# Nanobody design against a DUF2187 domain-containing protein

The target was a DUF2187 domain-containing protein from Lactobacillaceae, possibly just one domain of it. Its site combined strands, loops and a helical stretch, with several methionines and leucines among acidic side chains.

Target sequence: MSELIPQECDVVILKTGERVGLMDQLDETHFLPDYGVETPEQEEKTMAMMPISIDDIEKVVYRPKGTLK

Starting nanobody (VHH, 124 residues): QVQLQESGGGLVQAGGSLRLSCAASGRTSSLKSMGWFRQAPGKEREFVAAVIFYTGRTYYADSVKGRFTISRDNAKNTVFLQMNSLKPEDTAVYYCAGRGIEYYGGSWEVVDYWGKGTQVTVSS

The two are predicted to dock like this:
């Protein structure tokens, strides 16, 4: 588990191994995921807007500079 | 609940342009994206374009890339579809769609909203 607690704008690795960006934070533990735009599948999953839980996240791998904490 | 209202449809000659508008009203704070689908007679409804509000990123079906542009009025919950270089195969009913995230029943749920549609007819 990463030492960082996931927050909006973080890039994370899901327990599925997928790399996603965190969009809207819906509550303390739920986010809308951005799966990226490299493939049509990633675009479709992003547009599906299926919320993920902090429990689905393996670790934080990138935190953009200047994001809120 | 959210209501979606399309406008701007009509009859246009091939090679022409139309601009569709969709205004969202009601509890629009739950909306996270808006977009356009279309359905021609005898065919399934197909995706045309969408915008994700959080990122501002736009998405297009391959059949319309380079010809259609989706945009959003930042001051309102209104999206537009600028349709250029229209072809007869673009003839369809165009539906505005919105995707919201609502909390009820103890969980966050995806809710889709649809307009009633506006006819676009492209003559050869």
């Amino acid at each position: 588990m990463s030492e960082l607690i996931p927050q909006e704008c973080d890039v994370v690795i899901l327990k599925t191994g997928e790399r996603v960006g965190l969009m809207d934070q819906l509550d303390e533990t739920h986010f809308l995921p951005d799966y990226g735009v490299e493939t049509p599948e990633q675009e479709e999953k992003t547009m599906a807007m299926m919320p993920i839980s902090i429990d689905d996240i393996e670790k934080v791998v990138y935190r953009p500079k200047g994001t809120l904490k | 609940q959210v209501q979606l209202q399309e406008s701007g449809g009509g009859l246009v000659q091939a090679g022409g342009s139309l601009r569709l508008s969709c205004a969202a009203s009601g509890r629009t704070s739950s909306l996270k994206s808006m977009g356009w689908f279309r359905q021609a007679p005898g065919k399934e409804r197909e995706f045309v374009a969408a915008v994700i509000f959080y990122t501002g990123r736009t998405y297009y079906a391959d059949s319309v890339k380079g010809r259609f542009t989706i945009s959003r009025d930042n001051a309102k919950n209104t999206v537009f579809l600028q349709m250029n270089s229209l072809k007869p195969e673009d003839t369809a009913v165009y539906y505005c769609a919105g995707r919201g995230i609502e909390y009820y029943g103890g969980s966050w749920e995806v809710v889709d909203y649809w307009g009633k549609g506006t006819q676009v007819t492209v003559s050869s």

Nothing was measured: every structure and effect described here came from a prediction model. Numbering runs sequentially along each chain and follows no antibody scheme. Each design was made from, and compared with, the best one so far, called the working design. Edited residues always belong to the nanobody.

## CDR2 and CDR3 around the target's methionines

The first design changed Tyr59 to Asp in CDR2 and Arg99 to Asp in CDR3. Tyr59 had rested against the target's Glu43 and Met47, while Arg99 had hydrogen-bonded to the Met47 backbone and touched Ala48 and Met49. The predicted effect was strongly negative, and the binder could not be placed reliably. Aspartate cannot donate that hydrogen bond, and added negative charge probably suited this acidic site poorly.

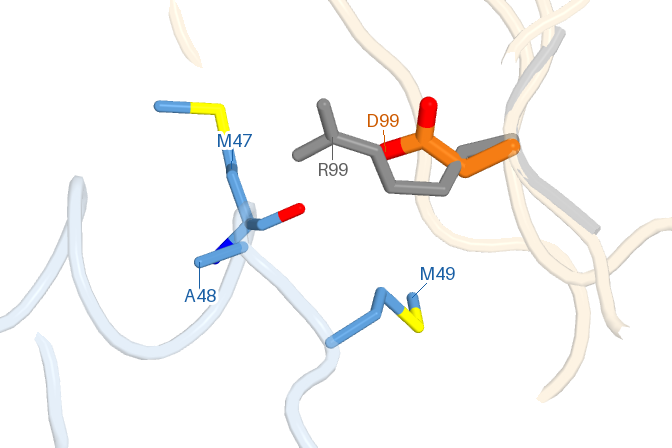
Arg99 to Asp, laid onto the earlier pose, with the old side chain gray, the new one orange and the target's Met47, Ala48 and Met49 blue. These views use one predicted model apiece and draw its polar contacts as dashes; only those that persist from model to model count as bonds in the text.

Ala50 to Ser was paired with Tyr54 to Asn. Ala50 had only grazed the target's Met47, whereas Tyr54 had hydrogen-bonded to Glu8 and lain against Met23 and Asp24. Predicted binding was weaker. Ser50 remained marginal, Asn54 made only a hydrogen bond to the Met23 backbone, and the binder's Ile52 lost contact with Met47. The new bond may not have made up for the missing ring.

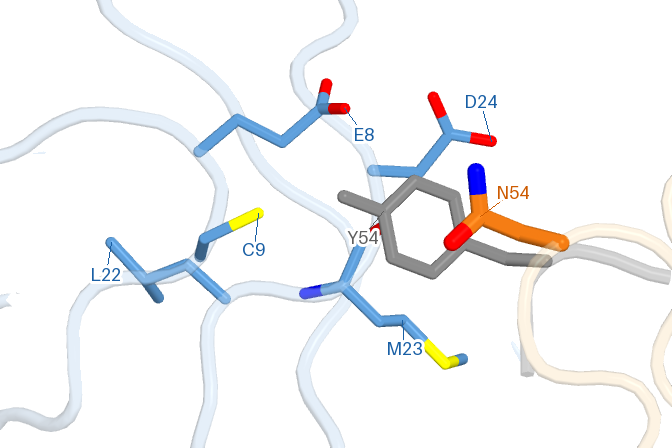
Tyr54 to Asn beside the target's Glu8, Met23 and Asp24.

Another design combined Ile52 to Asp with Tyr54 to Ser. Ile52 had sat among the target's Met23, Met47 and Met49, and Tyr54 against Glu8, Met23 and Asp24. This was expected to be a much weaker binder, with no dependable binding mode. Burying a charge among methionines was the likelier problem, although the edits were not separated.

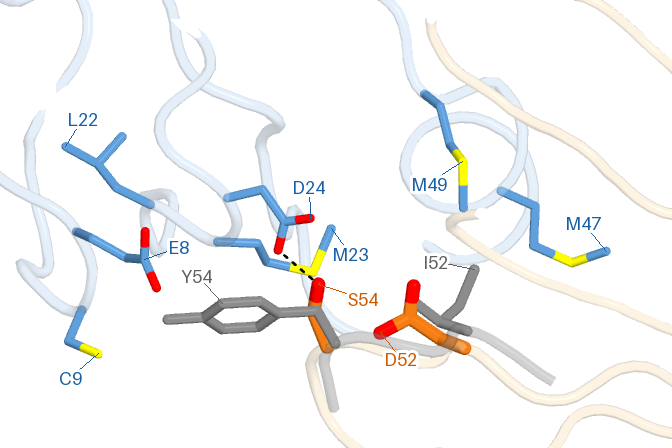
Ile52 to Asp and Tyr54 to Ser near the target's Glu8, Met23, Asp24, Met47 and Met49.

Three CDR3 edits came together: Arg99 to Tyr, Trp108 to Phe and Val110 to Met. Arg99 had bonded to the target's Met47 backbone, and Val110 had brushed residues 48 to 51. Trp108 had contacted Leu26, His30 and Pro51 and hydrogen-bonded to Asp27. The set was expected to hurt badly, and the model settled on no clear arrangement. Phenylalanine lacks tryptophan's hydrogen-bond donor, but either of the other edits could also have been responsible.

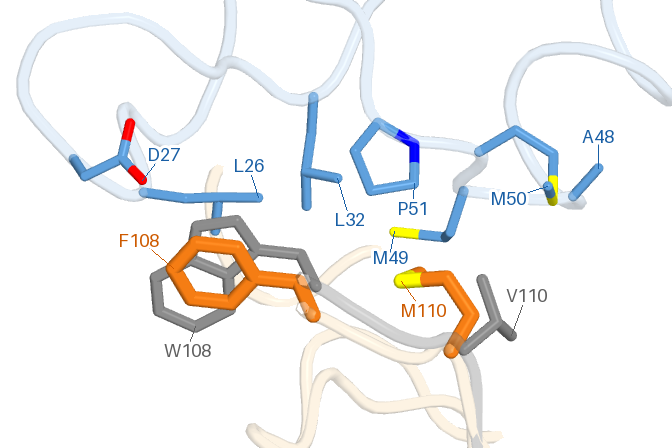
Trp108 to Phe and Val110 to Met, laid onto the earlier pose, near the target's Leu26, Asp27, Met50 and Pro51.

Arg99 to Ser then changed only the residue that had reached the target's Met47, Ala48 and Met49. Predicted binding was far weaker, and the binder's position became uncertain. Serine was probably too short to reach the backbone or cover its neighbors.

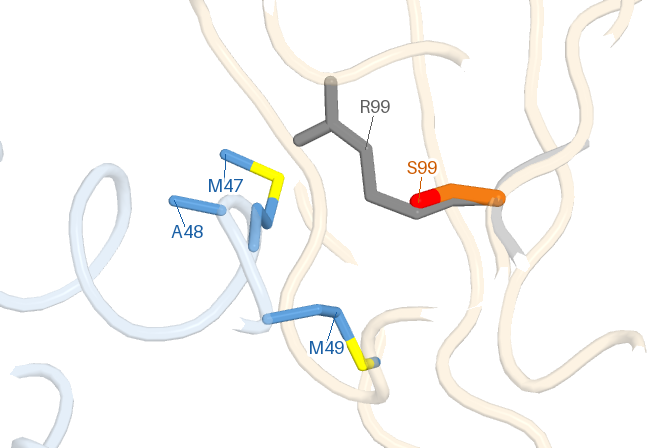
Arg99 to Ser, laid onto the earlier pose, by the target's Met47, Ala48 and Met49.

Tyr54 to Gln replaced the ring that had met the target's Glu8, Met23 and Asp24. The predicted effect was negative. Gln54 kept a hydrogen bond to Glu8 and still touched Met23 and Asp24, but no longer lay closely against Glu8. Keeping that bond was apparently not enough to replace tyrosine.

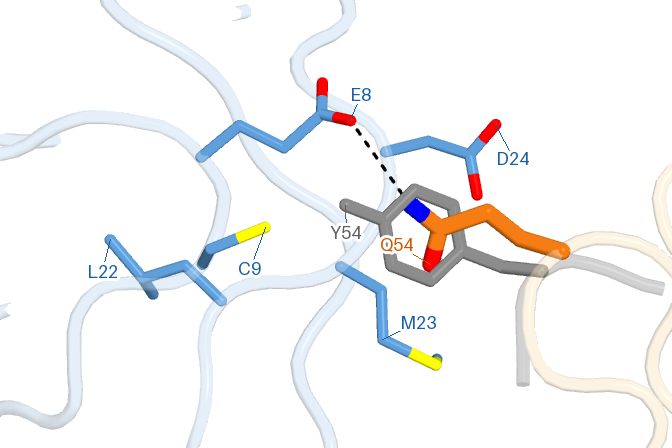
Tyr54 to Gln with the target's Glu8, Met23 and Asp24.

Arg99 to His was combined with Ile101 to Val. Arg99 had lain along the target's residues 47 to 49, and Ile101 against Leu26, Leu32 and Met49. The pair was expected to hurt. His99 retained the backbone bond and Met49 but lost Ala48, while Val101 reached only Leu26. The binder's Tyr59 gained a contact with Val37. Histidine's shorter reach and usually neutral ring may have mattered, though neither edit was isolated.

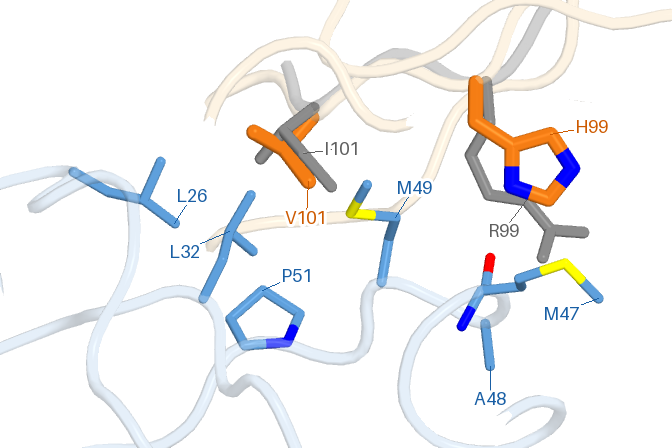
Arg99 to His and Ile101 to Val near the target's Leu26, Leu32, Met47 and Met49.

Ile101 to Met was tried alone, at the position touching the target's Leu26, Leu32 and Met49. The result was expected to be a far weaker binder, and no trustworthy complex emerged. Both side chains are hydrophobic, so shape was the likely issue: methionine is longer, more flexible and unbranched.

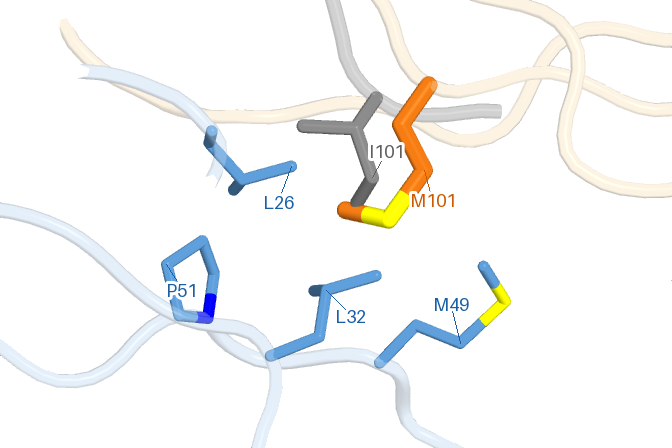
Ile101 to Met among the target's Leu26, Leu32, Met49 and Pro51.

Ile52 to Val removed a single carbon from the side chain between the target's Met23, Met47 and Met49. Predicted binding was stronger, and this became the working design. Val52 kept Met23 and Met49 but no longer reached Met47. A lost contact does not explain a gain, though the smaller residue may have eased crowding.

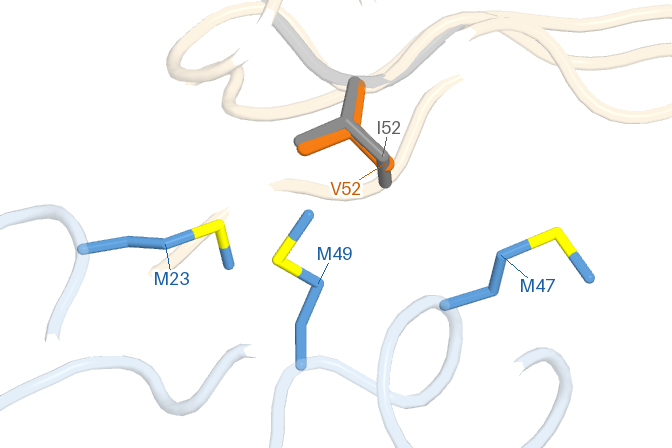
Ile52 to Val among the target's Met23, Met47 and Met49.

Next came Tyr54 to Leu with Arg99 to Lys. At the start, Tyr54 had hydrogen-bonded to the target's Glu8, and Arg99 to the Met47 backbone. The predicted effect was sharply negative, leaving the binder without a credible placement. Lysine preserved the charge, so suspicion fell more on leucine, which offered nothing polar to Glu8 or Asp24.

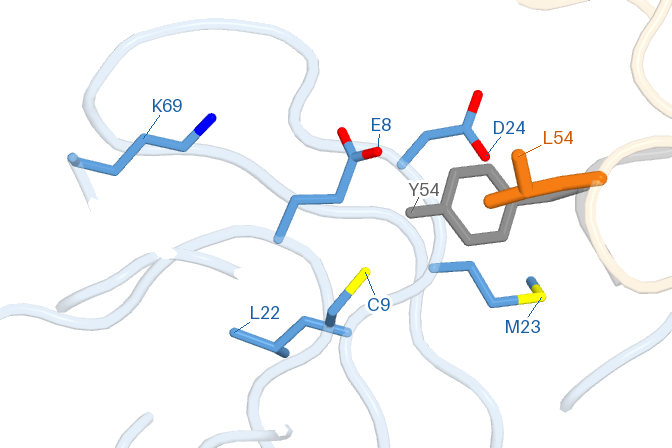
Tyr54 to Leu near the target's Glu8, Met23 and Asp24.

Arg99 to Lys was also paired with Ile101 to Val, at the positions that had faced the target's residues 47 to 49 and its Leu26, Leu32 and Met49, respectively. This combination was expected to help, and both edits entered the working design. Lys99 lay along Met47, Ala48 and Met49 without the backbone bond, and Val101 held both leucines. Neither edit could be credited alone, but the result suggested that length and positive charge at 99 mattered more than that bond.

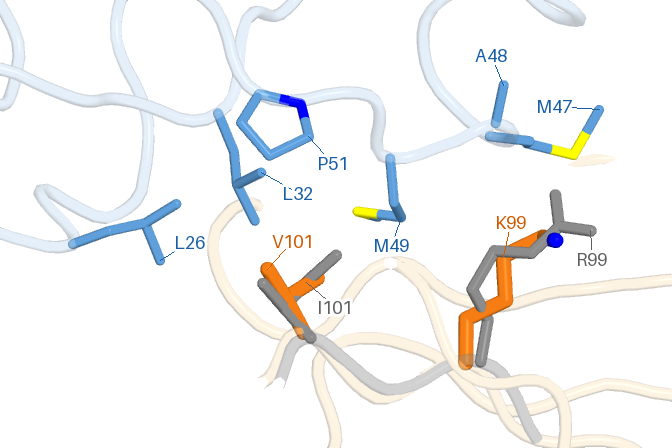
Arg99 to Lys and Ile101 to Val by the target's Leu26, Leu32, Met47, Ala48 and Met49.

## Contacts across the CDR loops

One design edited every CDR, with Lys32 to Val, Tyr59 to Lys and Val110 to Asn. Lys32 had formed a salt bridge with the target's Asp24 and touched Leu32 and Met49. Tyr59 had covered Glu43 and Met47, and Val110 had met Met50. Predicted binding was much weaker, with no well-defined complex. Losing the salt bridge and putting polar groups beside methionines could each have contributed.

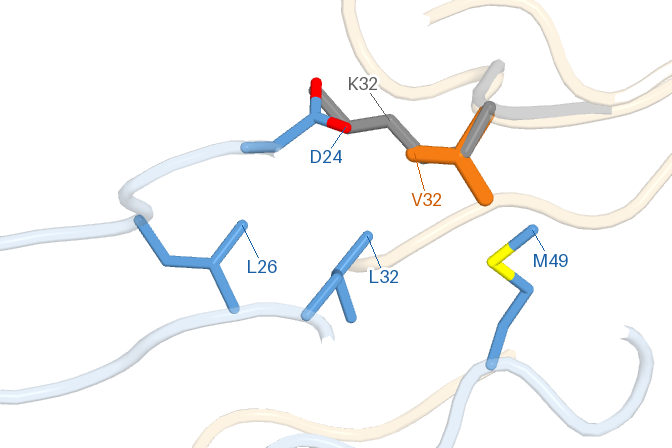
Lys32 to Val near the target's Asp24, Leu26, Leu32 and Met49.

Val52 to Ile restored the original residue where valine had touched the target's Met23 and Met49. The predicted effect was negative. Ile52 regained Met47, yet valine was again preferred, now with different CDR3 residues. The extra contact may have reflected crowding rather than a better fit.

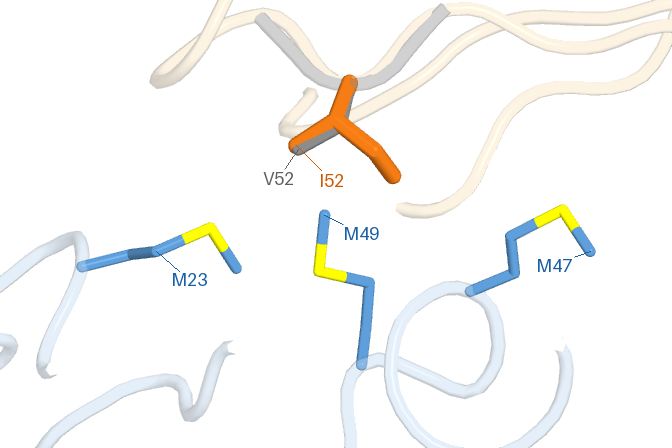
Val52 to Ile among the target's Met23, Met47 and Met49.

Trp108 to Lys exchanged the ring that had contacted the target's Leu26, His30 and Pro51 and bonded to Asp27. This was expected to be a weaker binder. The nanobody adopted a different pose, in which Lys108 touched Val37 instead. The broad ring probably helped fix the binder's orientation, a job that a positive charge could not take over.

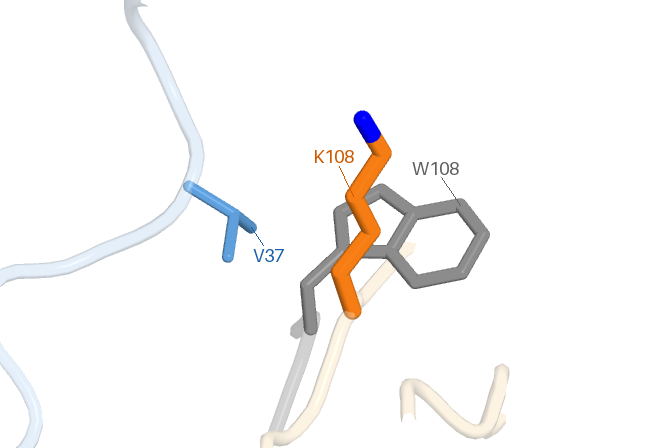
Trp108 to Lys with the target's Val37, the old binder laid onto the new pose.

Tyr59 to Leu altered the residue resting on the target's Glu43 and Met47. The edit was expected to hurt. Leu59 kept both contacts and added Val37. Meanwhile, Met47 gained contact with the binder's Val52 and lost it with the framework's Phe47. The contacts gave no clear explanation, though a flat ring may fit better against this helical stretch.

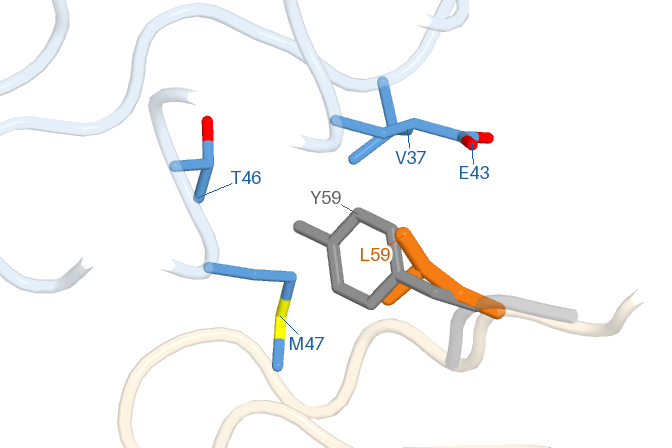
Tyr59 to Leu by the target's Val37, Glu43, Thr46 and Met47.

Tyr54 to Ser, Thr55 to Ile and Lys99 to Arg were made together. In the working design, Tyr54 had touched the target's Glu8, Cys9, Met23 and Asp24, by then without a hydrogen bond. Thr55 had met Met23, and Lys99 residues 47 to 49. Predicted binding was stronger, and all three edits were carried forward.

Ser54 hydrogen-bonded to Asp24 and the Met23 backbone, while Ile55 offered Met23 a more hydrophobic partner. Arg99 recovered the Met47 backbone bond and kept Met49, which the binder's Val110 now also touched. Any of these could have helped. Serine's presence here suggested that Asp52 had been the main liability in their earlier pairing.

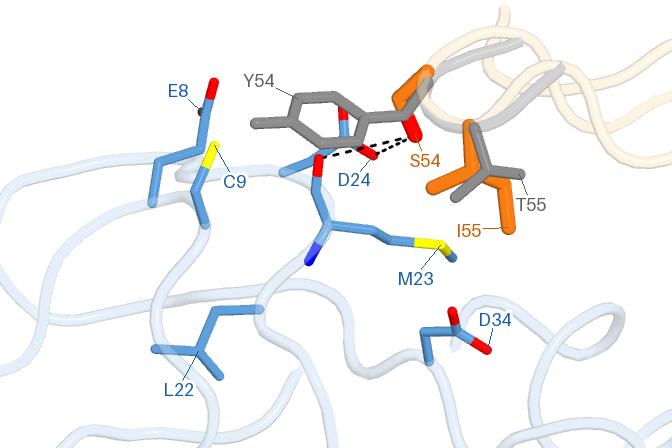
Tyr54 to Ser and Thr55 to Ile near the target's Glu8, Met23, Asp24 and Asp34.

Ser54 to Val was combined with Tyr59 to Asp and Trp108 to Ser. Ser54 had bonded to the target's Met23 and Asp24, Tyr59 had covered Glu43 and Met47, and Trp108 had met Leu26, Asp27, His30 and Pro51. The predicted effect was heavily negative, and no convincing pose remained. The edits removed two rings and serine's hydroxyl and added a negative charge near Glu43, so the cause was probably shared.

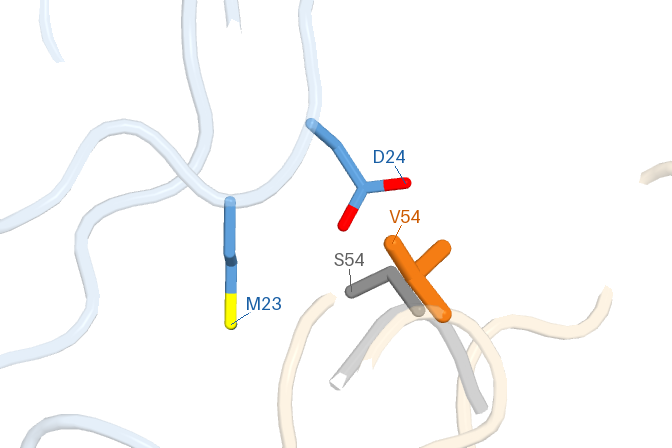
Ser54 to Val, laid onto the earlier pose, by the target's Met23 and Asp24.

## The whole interface

The best design carried Ile52 to Val, Tyr54 to Ser, Thr55 to Ile and Ile101 to Val, with arginine back at 99. It was expected to be a much stronger binder than the start, and its interface was modelled with confidence.

Final sequence: QVQLQESGGGLVQAGGSLRLSCAASGRTSSLKSMGWFRQAPGKEREFVAAVVFSIGRTYYADSVKGRFTISRDNAKNTVFLQMNSLKPEDTAVYYCAGRGVEYYGGSWEVVDYWGKGTQVTVSS

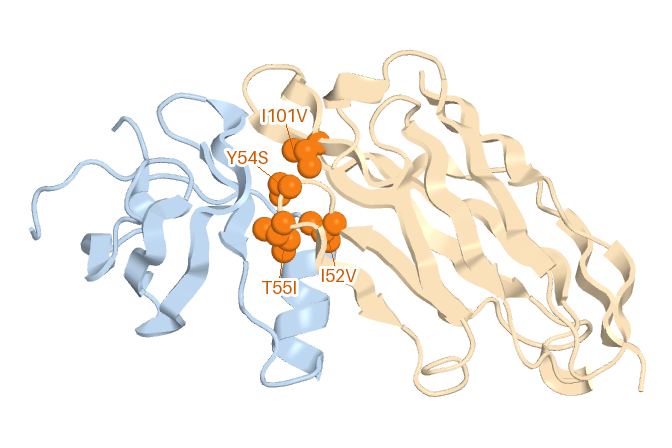
The final complex, with the target pale blue, the binder pale orange and the side chains that differ from the start as orange spheres.

## What this target wants from a binder

The predictions favored compact, branched hydrophobic residues in the middle of the interface: valine at binder position 52 against the target's Met23 and Met49, and valine or isoleucine at 101 against Leu26 and Leu32. Position 99 did best with a long, positively charged arginine or lysine along the target's residues 47 to 49. Aromatic rings were favored at 108, where tryptophan met Leu26, Asp27, His30 and Pro51, and at 59, where tyrosine covered Glu43 and Met47.

At 54, the preferred residues carried a hydroxyl: tyrosine, or serine when accompanied by Ile55 and Arg99. The binder's Lys32 and Arg57 formed salt bridges with the target's Asp24 and Asp34, though neither was tested alone.

The predictions argued against serine at 99, methionine at 101, glutamine at 54, leucine at 59 and lysine at 108. Designs with aspartate at 52, 59 or 99, or leucine or valine at 54, also fared badly, but always alongside other edits.